# Substitutions in a minibinder against the ECT2 DH domain

The target was the DH domain of mouse ECT2.

Target sequence: ARWQVAKELYQTESNYVNILATIIQLFQVPLEEEGQRGGPILAPEEIKTIFGSIPDIFDVHMKIKDDLEDLIANWDESRSIGDIFLKYAKDLVKTYPPFVNFFEMSKEMIIKCEKQKPRFHAFLKINQAKPECGRQSLVELLIRPVQRLPSVALLLNDLKKHTADENPDKSTLEKAIGSLKEVMTHINED

Starting binder sequence: RSLMRMLMEILEFAERRLDEISEEADENGEDEDVTEAKEYALRSKSLRFMDNMDDDSDVDEFLQ

Folding the sequences together gives this model.
């Protein structure tokens, strides 16, 4: 029912936020640290190419997760899930296309840097072995934003099907799904 | 074909299939618990597939 789908939306969002946090804390932040022994492992331009707008995407999804957590904790059939995603639609439009459109360049930069820079190869090997990565490489973690928007759209559509026609959230969910599909269409057009 | 475009095709297919499950349940007077189980199975399969999809051949396999 509506509650079970909403709970799954929250649980998958929380997991996604944890993945973004892992990318930032285990990979991006350590590479950006000043005063690294032997000098920087990667140049600032290389770091920017790899990680792009991941921190901005993280910030948006932390807010979505917090709003969903409050909604789940204080659940009422009249609570609007669609409003949460509409509230952040402008932020999603801003943050996702820059990352997703350049994901292949991010992947290629990781491959190139790993081949050319033994310190980066060792860095990846050490950090990818940590439990937070769940046996996934940095490239495998970085693909998750590409997958998240379609996944959210599917969950919202299923939620909409379990929402009564007279519930205002049904039309709000339809608008939220449309906004997500617009972001995905914009990405495809680039 | 871009990864995002392939994911959108999977999404559209899954959405149509959810509509079909709902329509069939209404036509047959199906138990709501059975309908919800079918929806959950499709959703779980679709989400897991999107997380692991690499290329066009994977999309063709899923759409069968």
């Amino acid at each position: 029912a509506r509650w079970q789908v909403a709970k799954e939306l929250y649980q998958t969002e929380s997991n996604y936020v944890n993945i973004l946090a892992t990318i930032i804390q285990l990979f991006q932040v350590p590479l950006e640290e000043e005063g690294q022994r032997g000098g920087p492992i990667l140049a600032p331009e290389e770091i920017k190419t790899i990680f792009g707008s991941i921190p901005d995407i993280f910030d948006v999804h932390m807010k979505i997760k917090d709003d969903l957590e409050d909604l789940i904790a204080n659940w009422d059939e009249s609570r609007s899930i669609g409003d949460i995603f509409l509230k952040y639609a402008k932020d999603l439009v801003k943050t996702y296309p820059p990352f997703v459109n350049f994901f292949e360049m991010s992947k290629e930069m990781i491959i190139k840097c790993e081949k050319q820079k033994p310190r980066f190869h060792a860095f990846l090997k050490i950090n990818q072995a940590k439990p937070e990565c769940g046996r996934q490489s940095l490239v495998e973690l970085l693909i998750r934003p590409v997958q998240r928007l379609p996944s959210v759209a599917l969950l919202l559509n299923d939620l909409k099907k379990h929402t009564a026609d007279e519930n205002p959230d049904k039309s709000t969910l339809e608008k939220a799904i449309g906004s997500l599909k617009e972001v995905m269409t914009h990405i495809n057009e680039d | 074909r871009s990864l995002m475009r392939m994911l959108m095709e999977i999404l559209e297919f899954a959405e149509r299939r959810l509509d079909e499950i709902s329509e069939e349940a209404d036509e047959n007077g199906e138990d709501e618990d059975v309908t919800e189980a079918k929806e959950y199975a499709l959703r779980s399969k679709s989400l897991r597939f999107m997380d692991n999809m690499d290329d066009d051949s994977d999309v063709d396999e899923f759409l069968q």

All structures and effects on binding were computed, and none was tested experimentally.

## S2→Q + E15→L + Y40→K

The mutant S2→Q + E15→L + Y40→K was predicted to bind worse than the starting design, which remained the reference. In the reference, binder S2 hydrogen-bonded to target N188, E15 lay against target N157 and formed a salt bridge with target K181, and Y40 grazed target E8. The mutant could not be placed reliably. Leucine cannot form a salt bridge, which may have contributed, but the substitutions were not separated here.

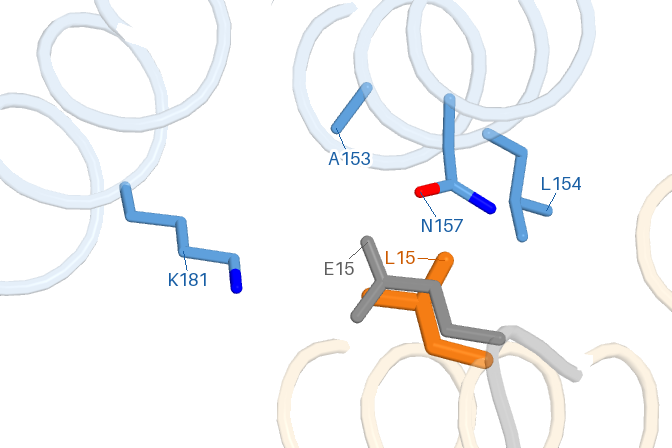
E15→L near target A153, L154, N157 and K181, with the old side chain gray, the new one orange and target residues blue. Here and below, any dashes link polar atoms that lie close in one sampled model; a bond that most other predictions lack is treated as absent in the text.

## L7→I

With L7→I, the binder was expected to bind more weakly than the reference. L7, in the binder's first helix, rested on target V146, Q147 and P150, whereas the mutant had no dependable binding mode. Isoleucine is similarly hydrophobic but branches nearer the backbone, so side-chain shape probably mattered.

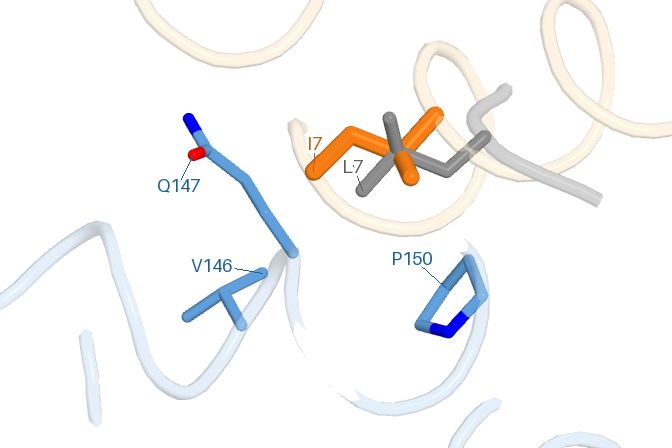
L7→I beside target V146, Q147 and P150.

## L3→Y + E15→H + R43→L

Together, L3→Y + E15→H + R43→L greatly destabilized the modelled complex. Binder L3 had contacted target I143 and V146. R43, in the second helix, had formed salt bridges with target E8 and D158 and leaned on target L155. No convincing arrangement emerged for the mutant. Lost charge pairing at binder positions 15 and 43 was a plausible cause, as was crowding by tyrosine.

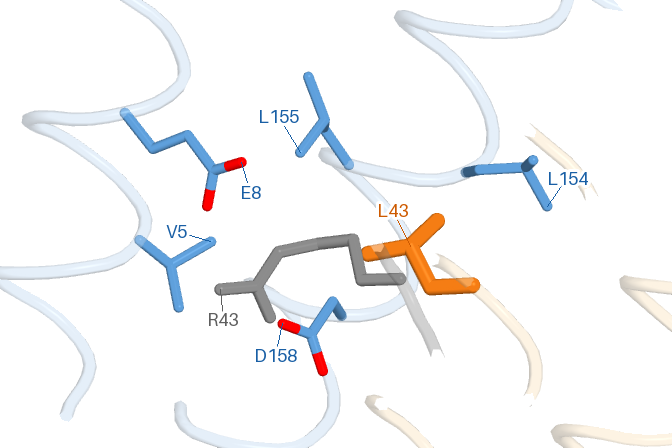
R43→L among target V5, E8, L154, L155 and D158.

## M4→R

Carrying M4→R, the binder formed a weaker predicted interaction than the reference. M4, in the first helix, sat among target V146, P150, M184, I187 and N188. The mutant's placement was uncertain, but this largely nonpolar patch would presumably offer little compensation for burying a charge.

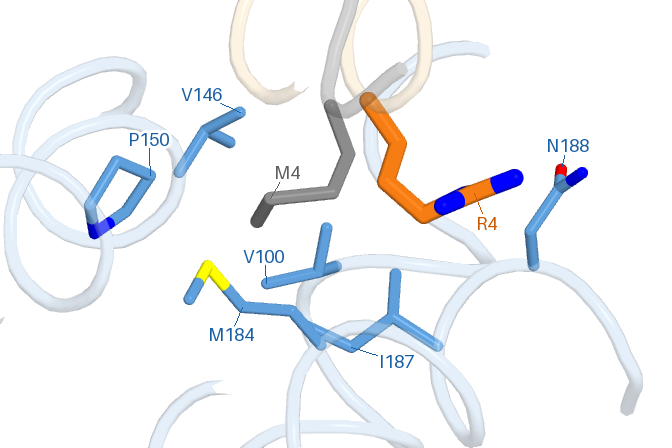
M4→R with target V146, P150, M184, I187 and N188.

## M4→E + E36→T + S46→D

In predicted binding, M4→E + E36→T + S46→D made the binder far inferior to the reference. In the second helix, E36 had only brushed target A1, Q4 and H162, and S46 had skimmed target L154. The mutant gave no trustworthy complex. Carboxylates at the M4 patch and beside target L154 could each have been costly, although no single substitution could be blamed.

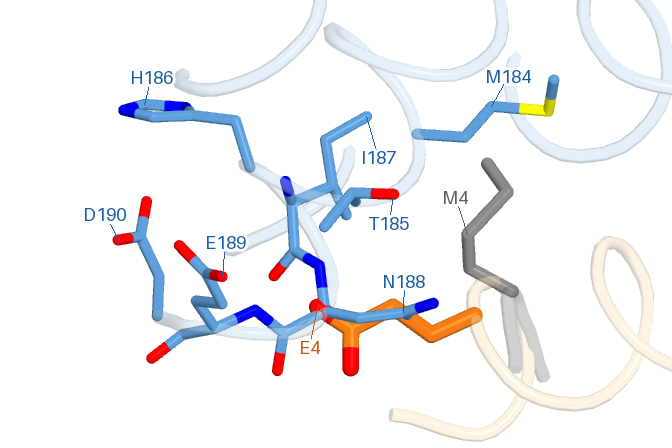
M4→E laid onto the reference pose, near target M184, I187 and N188.

## E39→M

Compared with the reference, E39→M was predicted to bind better. E39, in the second helix, had hydrogen-bonded to target H162 but lay close to the negative charge of target D158. Methionine instead packed against target K161 and H162, so the gain probably reflected relief of repulsion together with added nonpolar contact. Elsewhere, target N157 gained a hydrogen bond with binder E15 and contact with binder L18, while binder A14 left target L154. This mutant became the reference.

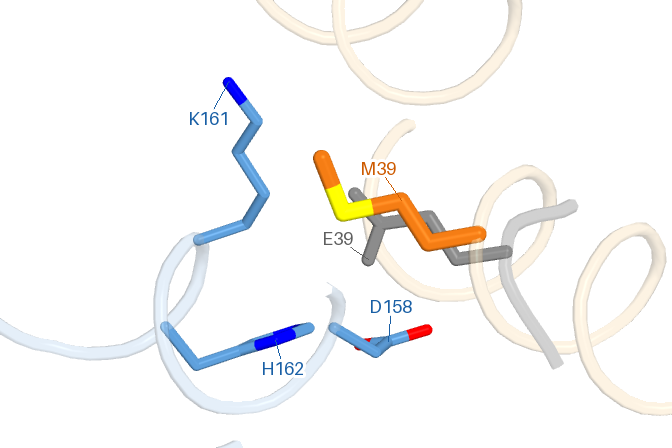
E39→M beside target D158, K161 and H162.

## E15→N + R43→Y + D51→T

The E15→N + R43→Y + D51→T mutant was computed to bind far more weakly than the reference. Binder E15 had paired with target K181, and R43 with target E8 and D158, whereas D51 had made only marginal contact with target Q147. The mutant could not be positioned with confidence. Its neutral replacements could not sustain the salt bridges, a likely but unisolated cause.

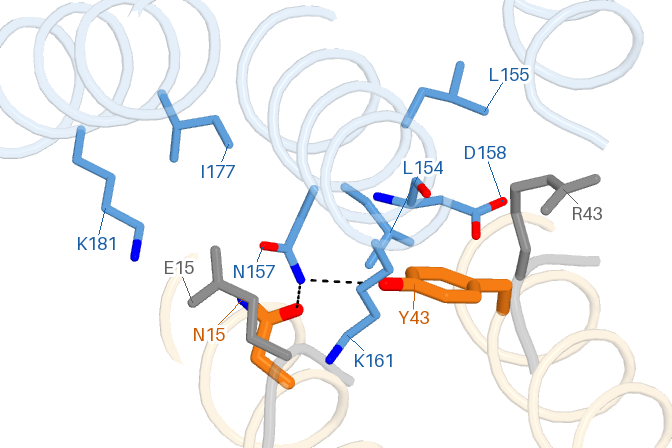
R43→Y and E15→N with target L155, N157, D158 and K181.

## R5→Q

R5→Q left the predicted stability of the complex about unchanged and was not retained at this stage. R5, in the first helix, hydrogen-bonded to target N188 through the backbone. Glutamine preserved that bond and added packing against the same residue, suggesting that the arginine's charge was dispensable.

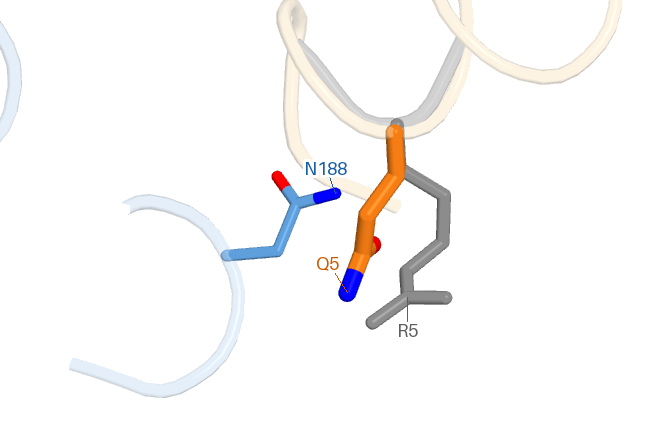
R5→Q beside target N188.

## S2→Q

With S2→Q alone, the modelled interaction was far weaker than that of the reference. S2, in the loop before the first helix, made only slight contact with target N188 in this reference, and the mutant had no reliable placement. So little contact did not explain so large a loss.

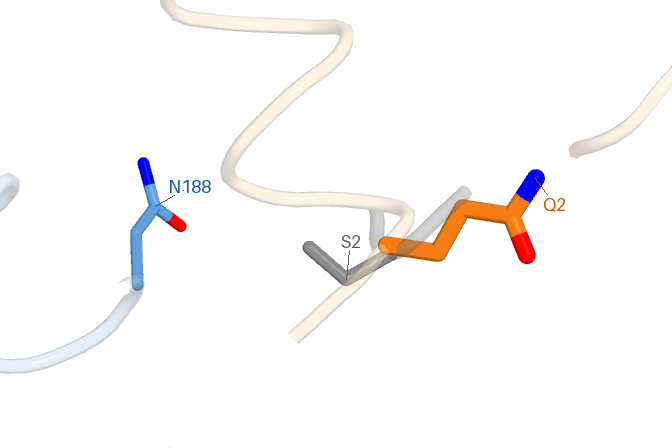
S2→Q near target N188.

## M50→N

M50→N was expected to make the binder far inferior to the reference. M50, in the second helix, had rested against target P150, and the mutant's binding mode was unresolved. The shorter, polar asparagine was probably a poor partner for the nonpolar proline ring, and it also favors helices less than methionine does.

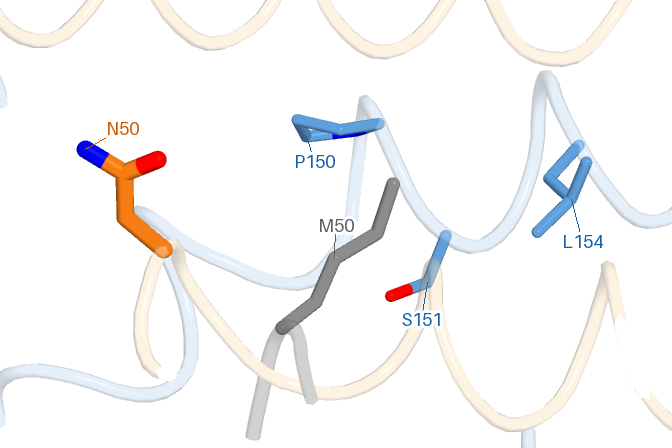
M50→N laid onto the reference pose, with target P150, S151 and L154.

## M4→D

Against the reference, M4→D was worse in predicted binding. Of the target patch formed by V146, P150, M184, I187 and N188, aspartate retained only I187, and binder R5 lost its backbone hydrogen bond to target N188. Binder L11 gained contact with target M184, and binder D55 formed a salt bridge with target K107 while approaching the like charge of target E104. Together with M4→R, this suggested that a charge of either sign was a poor replacement for methionine's packing.

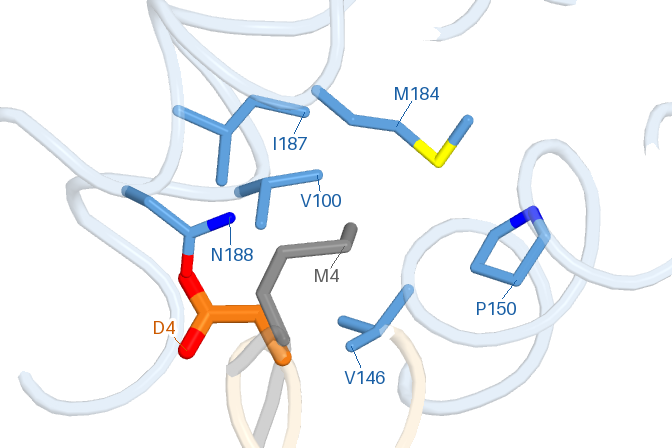
M4→D among target V146, P150, M184, I187 and N188.

## S2→N

The S2→N binder was predicted to bind more weakly than the reference. Serine's glancing contact with target N188 gave way to no persistent contact, which explained little. Since glutamine also fared worse, serine may have helped to cap the first helix, or simply fitted because it is small.

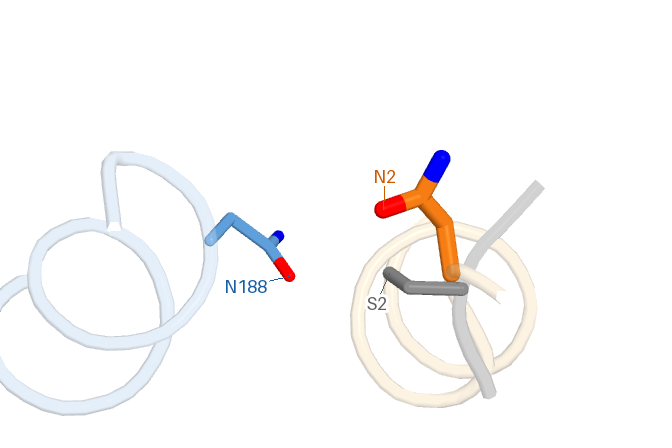
S2→N near target N188.

## R5→K + L11→H + L47→A

The combination R5→K + L11→H + L47→A strongly destabilized the computed complex. Binder L11 had covered target A153 and L154 from the first helix, and L47 had covered target S151, L154 and L155 from the second. The mutant yielded no credible pose. Loss of hydrophobic packing seemed a likelier cause than the conservative change at R5, which bonded to target N188 through the backbone, but none was tested alone.

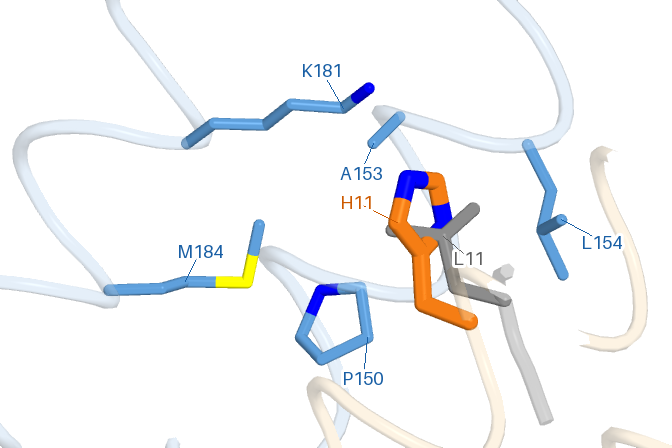
L11→H with target P150, A153, L154, K181 and M184.

## L47→Y

Carrying L47→Y, the binder had a weaker predicted interaction than the reference. Tyrosine kept the contact with target S151 but lost target L154 and L155. Binder A14 and R43 picked up target L154, while M4 lost target P150. The larger, rigid ring probably fitted this surface less well than leucine.

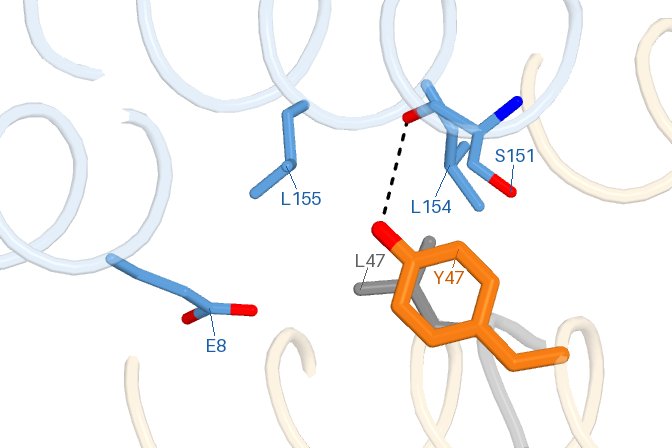
L47→Y beside target E8, S151, L154 and L155.

## S22→L

In modelled binding, S22→L made the binder far superior to the reference. S22, in the first helix, had no lasting contact with the target, whereas leucine reached target K161. Lysine has a long hydrocarbon stem, which leucine could plausibly cover while leaving the charged tip paired with binder D19. Leucine may also have stabilized the helix. Binder M50 gained contact with target L154, while target N157 lost its hydrogen bond with binder E15 and its packing with L18. The mutant, carrying E39→M + S22→L, became the reference.

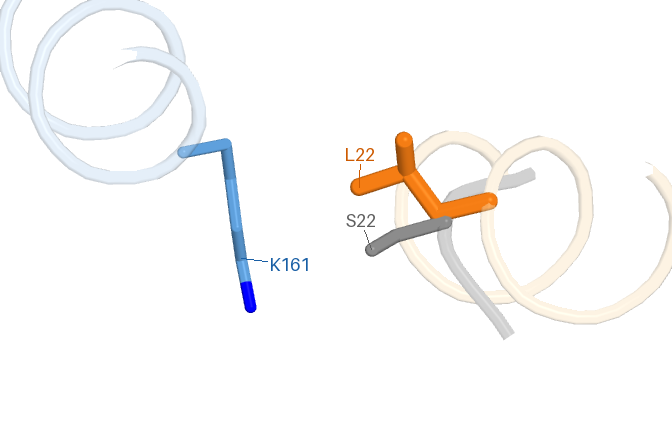
S22→L beside target K161.

## K45→R

The K45→R mutant was roughly equivalent to the reference in predicted binding and was not adopted. Neither side chain at this second-helix position engaged the target consistently, and the positive charge was conserved.

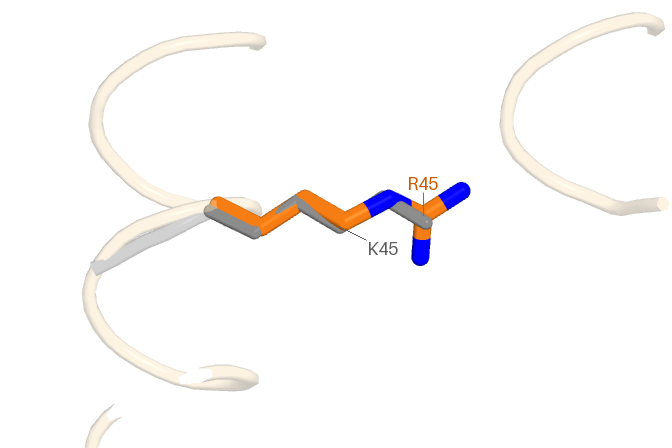
K45→R, with no target residue close enough to be drawn.

## R5→Q + K45→R + M53→V

With R5→Q + K45→R + M53→V, the binder was expected to bind more strongly than the reference, and all three substitutions were kept. Q5 packed against target N188 in place of the backbone hydrogen bond, and binder L47 lost contact with target L155. Binder position 45 and loop position 53 made no sustained target contact before or after, so the contacts did not explain the gain. R5→Q and K45→R had each been about neutral, but M53→V was never tested alone, and the credit belonged to the combination.

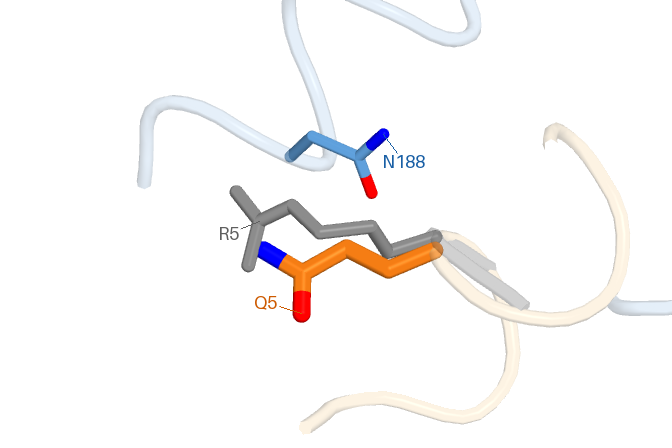
R5→Q next to target N188.

## S22→L + E39→M + R5→Q + K45→R + M53→V

The best design carried these five substitutions. It was predicted to bind far better than the starting design, and its interface was modelled with confidence.

Final binder sequence: RSLMQMLMEILEFAERRLDEILEEADENGEDEDVTEAKMYALRSRSLRFMDNVDDDSDVDEFLQ

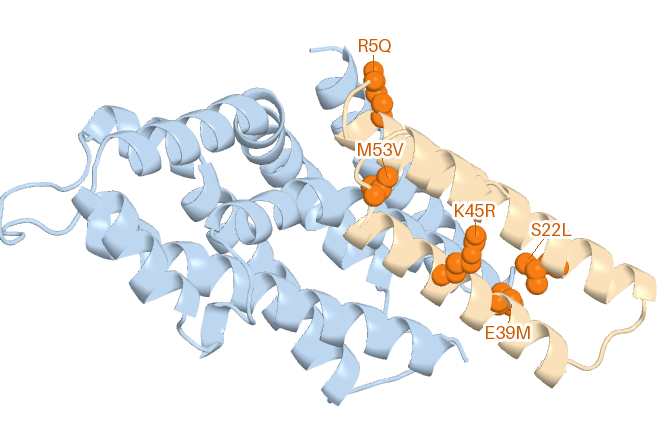
The final complex, with the target pale blue, the binder pale orange and side chains that differ from the start as orange spheres.

The predictions favored a hydrophobic binder face of L3, M4, L7, M8 and L11 on the first helix and L47 and M50 on the second, covering the target around V146, P150, L154 and M184. Complementary charges bordered it, with binder E15 paired to target K181, D19 to target K161, and R43 to target E8 and D158, although none was tested singly. Near target K161 and H162, the models preferred nonpolar side chains: leucine at binder position 22 and methionine at 39. Binder position 5 tolerated glutamine, and position 45 arginine.

The predictions disfavored a charge at binder position 4, an acid at 39 beside target D158, asparagine at 50, and amide side chains in place of S2. Isoleucine at 7 and tyrosine at 47 were also disfavored, suggesting that the hydrophobic face needed side chains of matching shape as well as nonpolar character.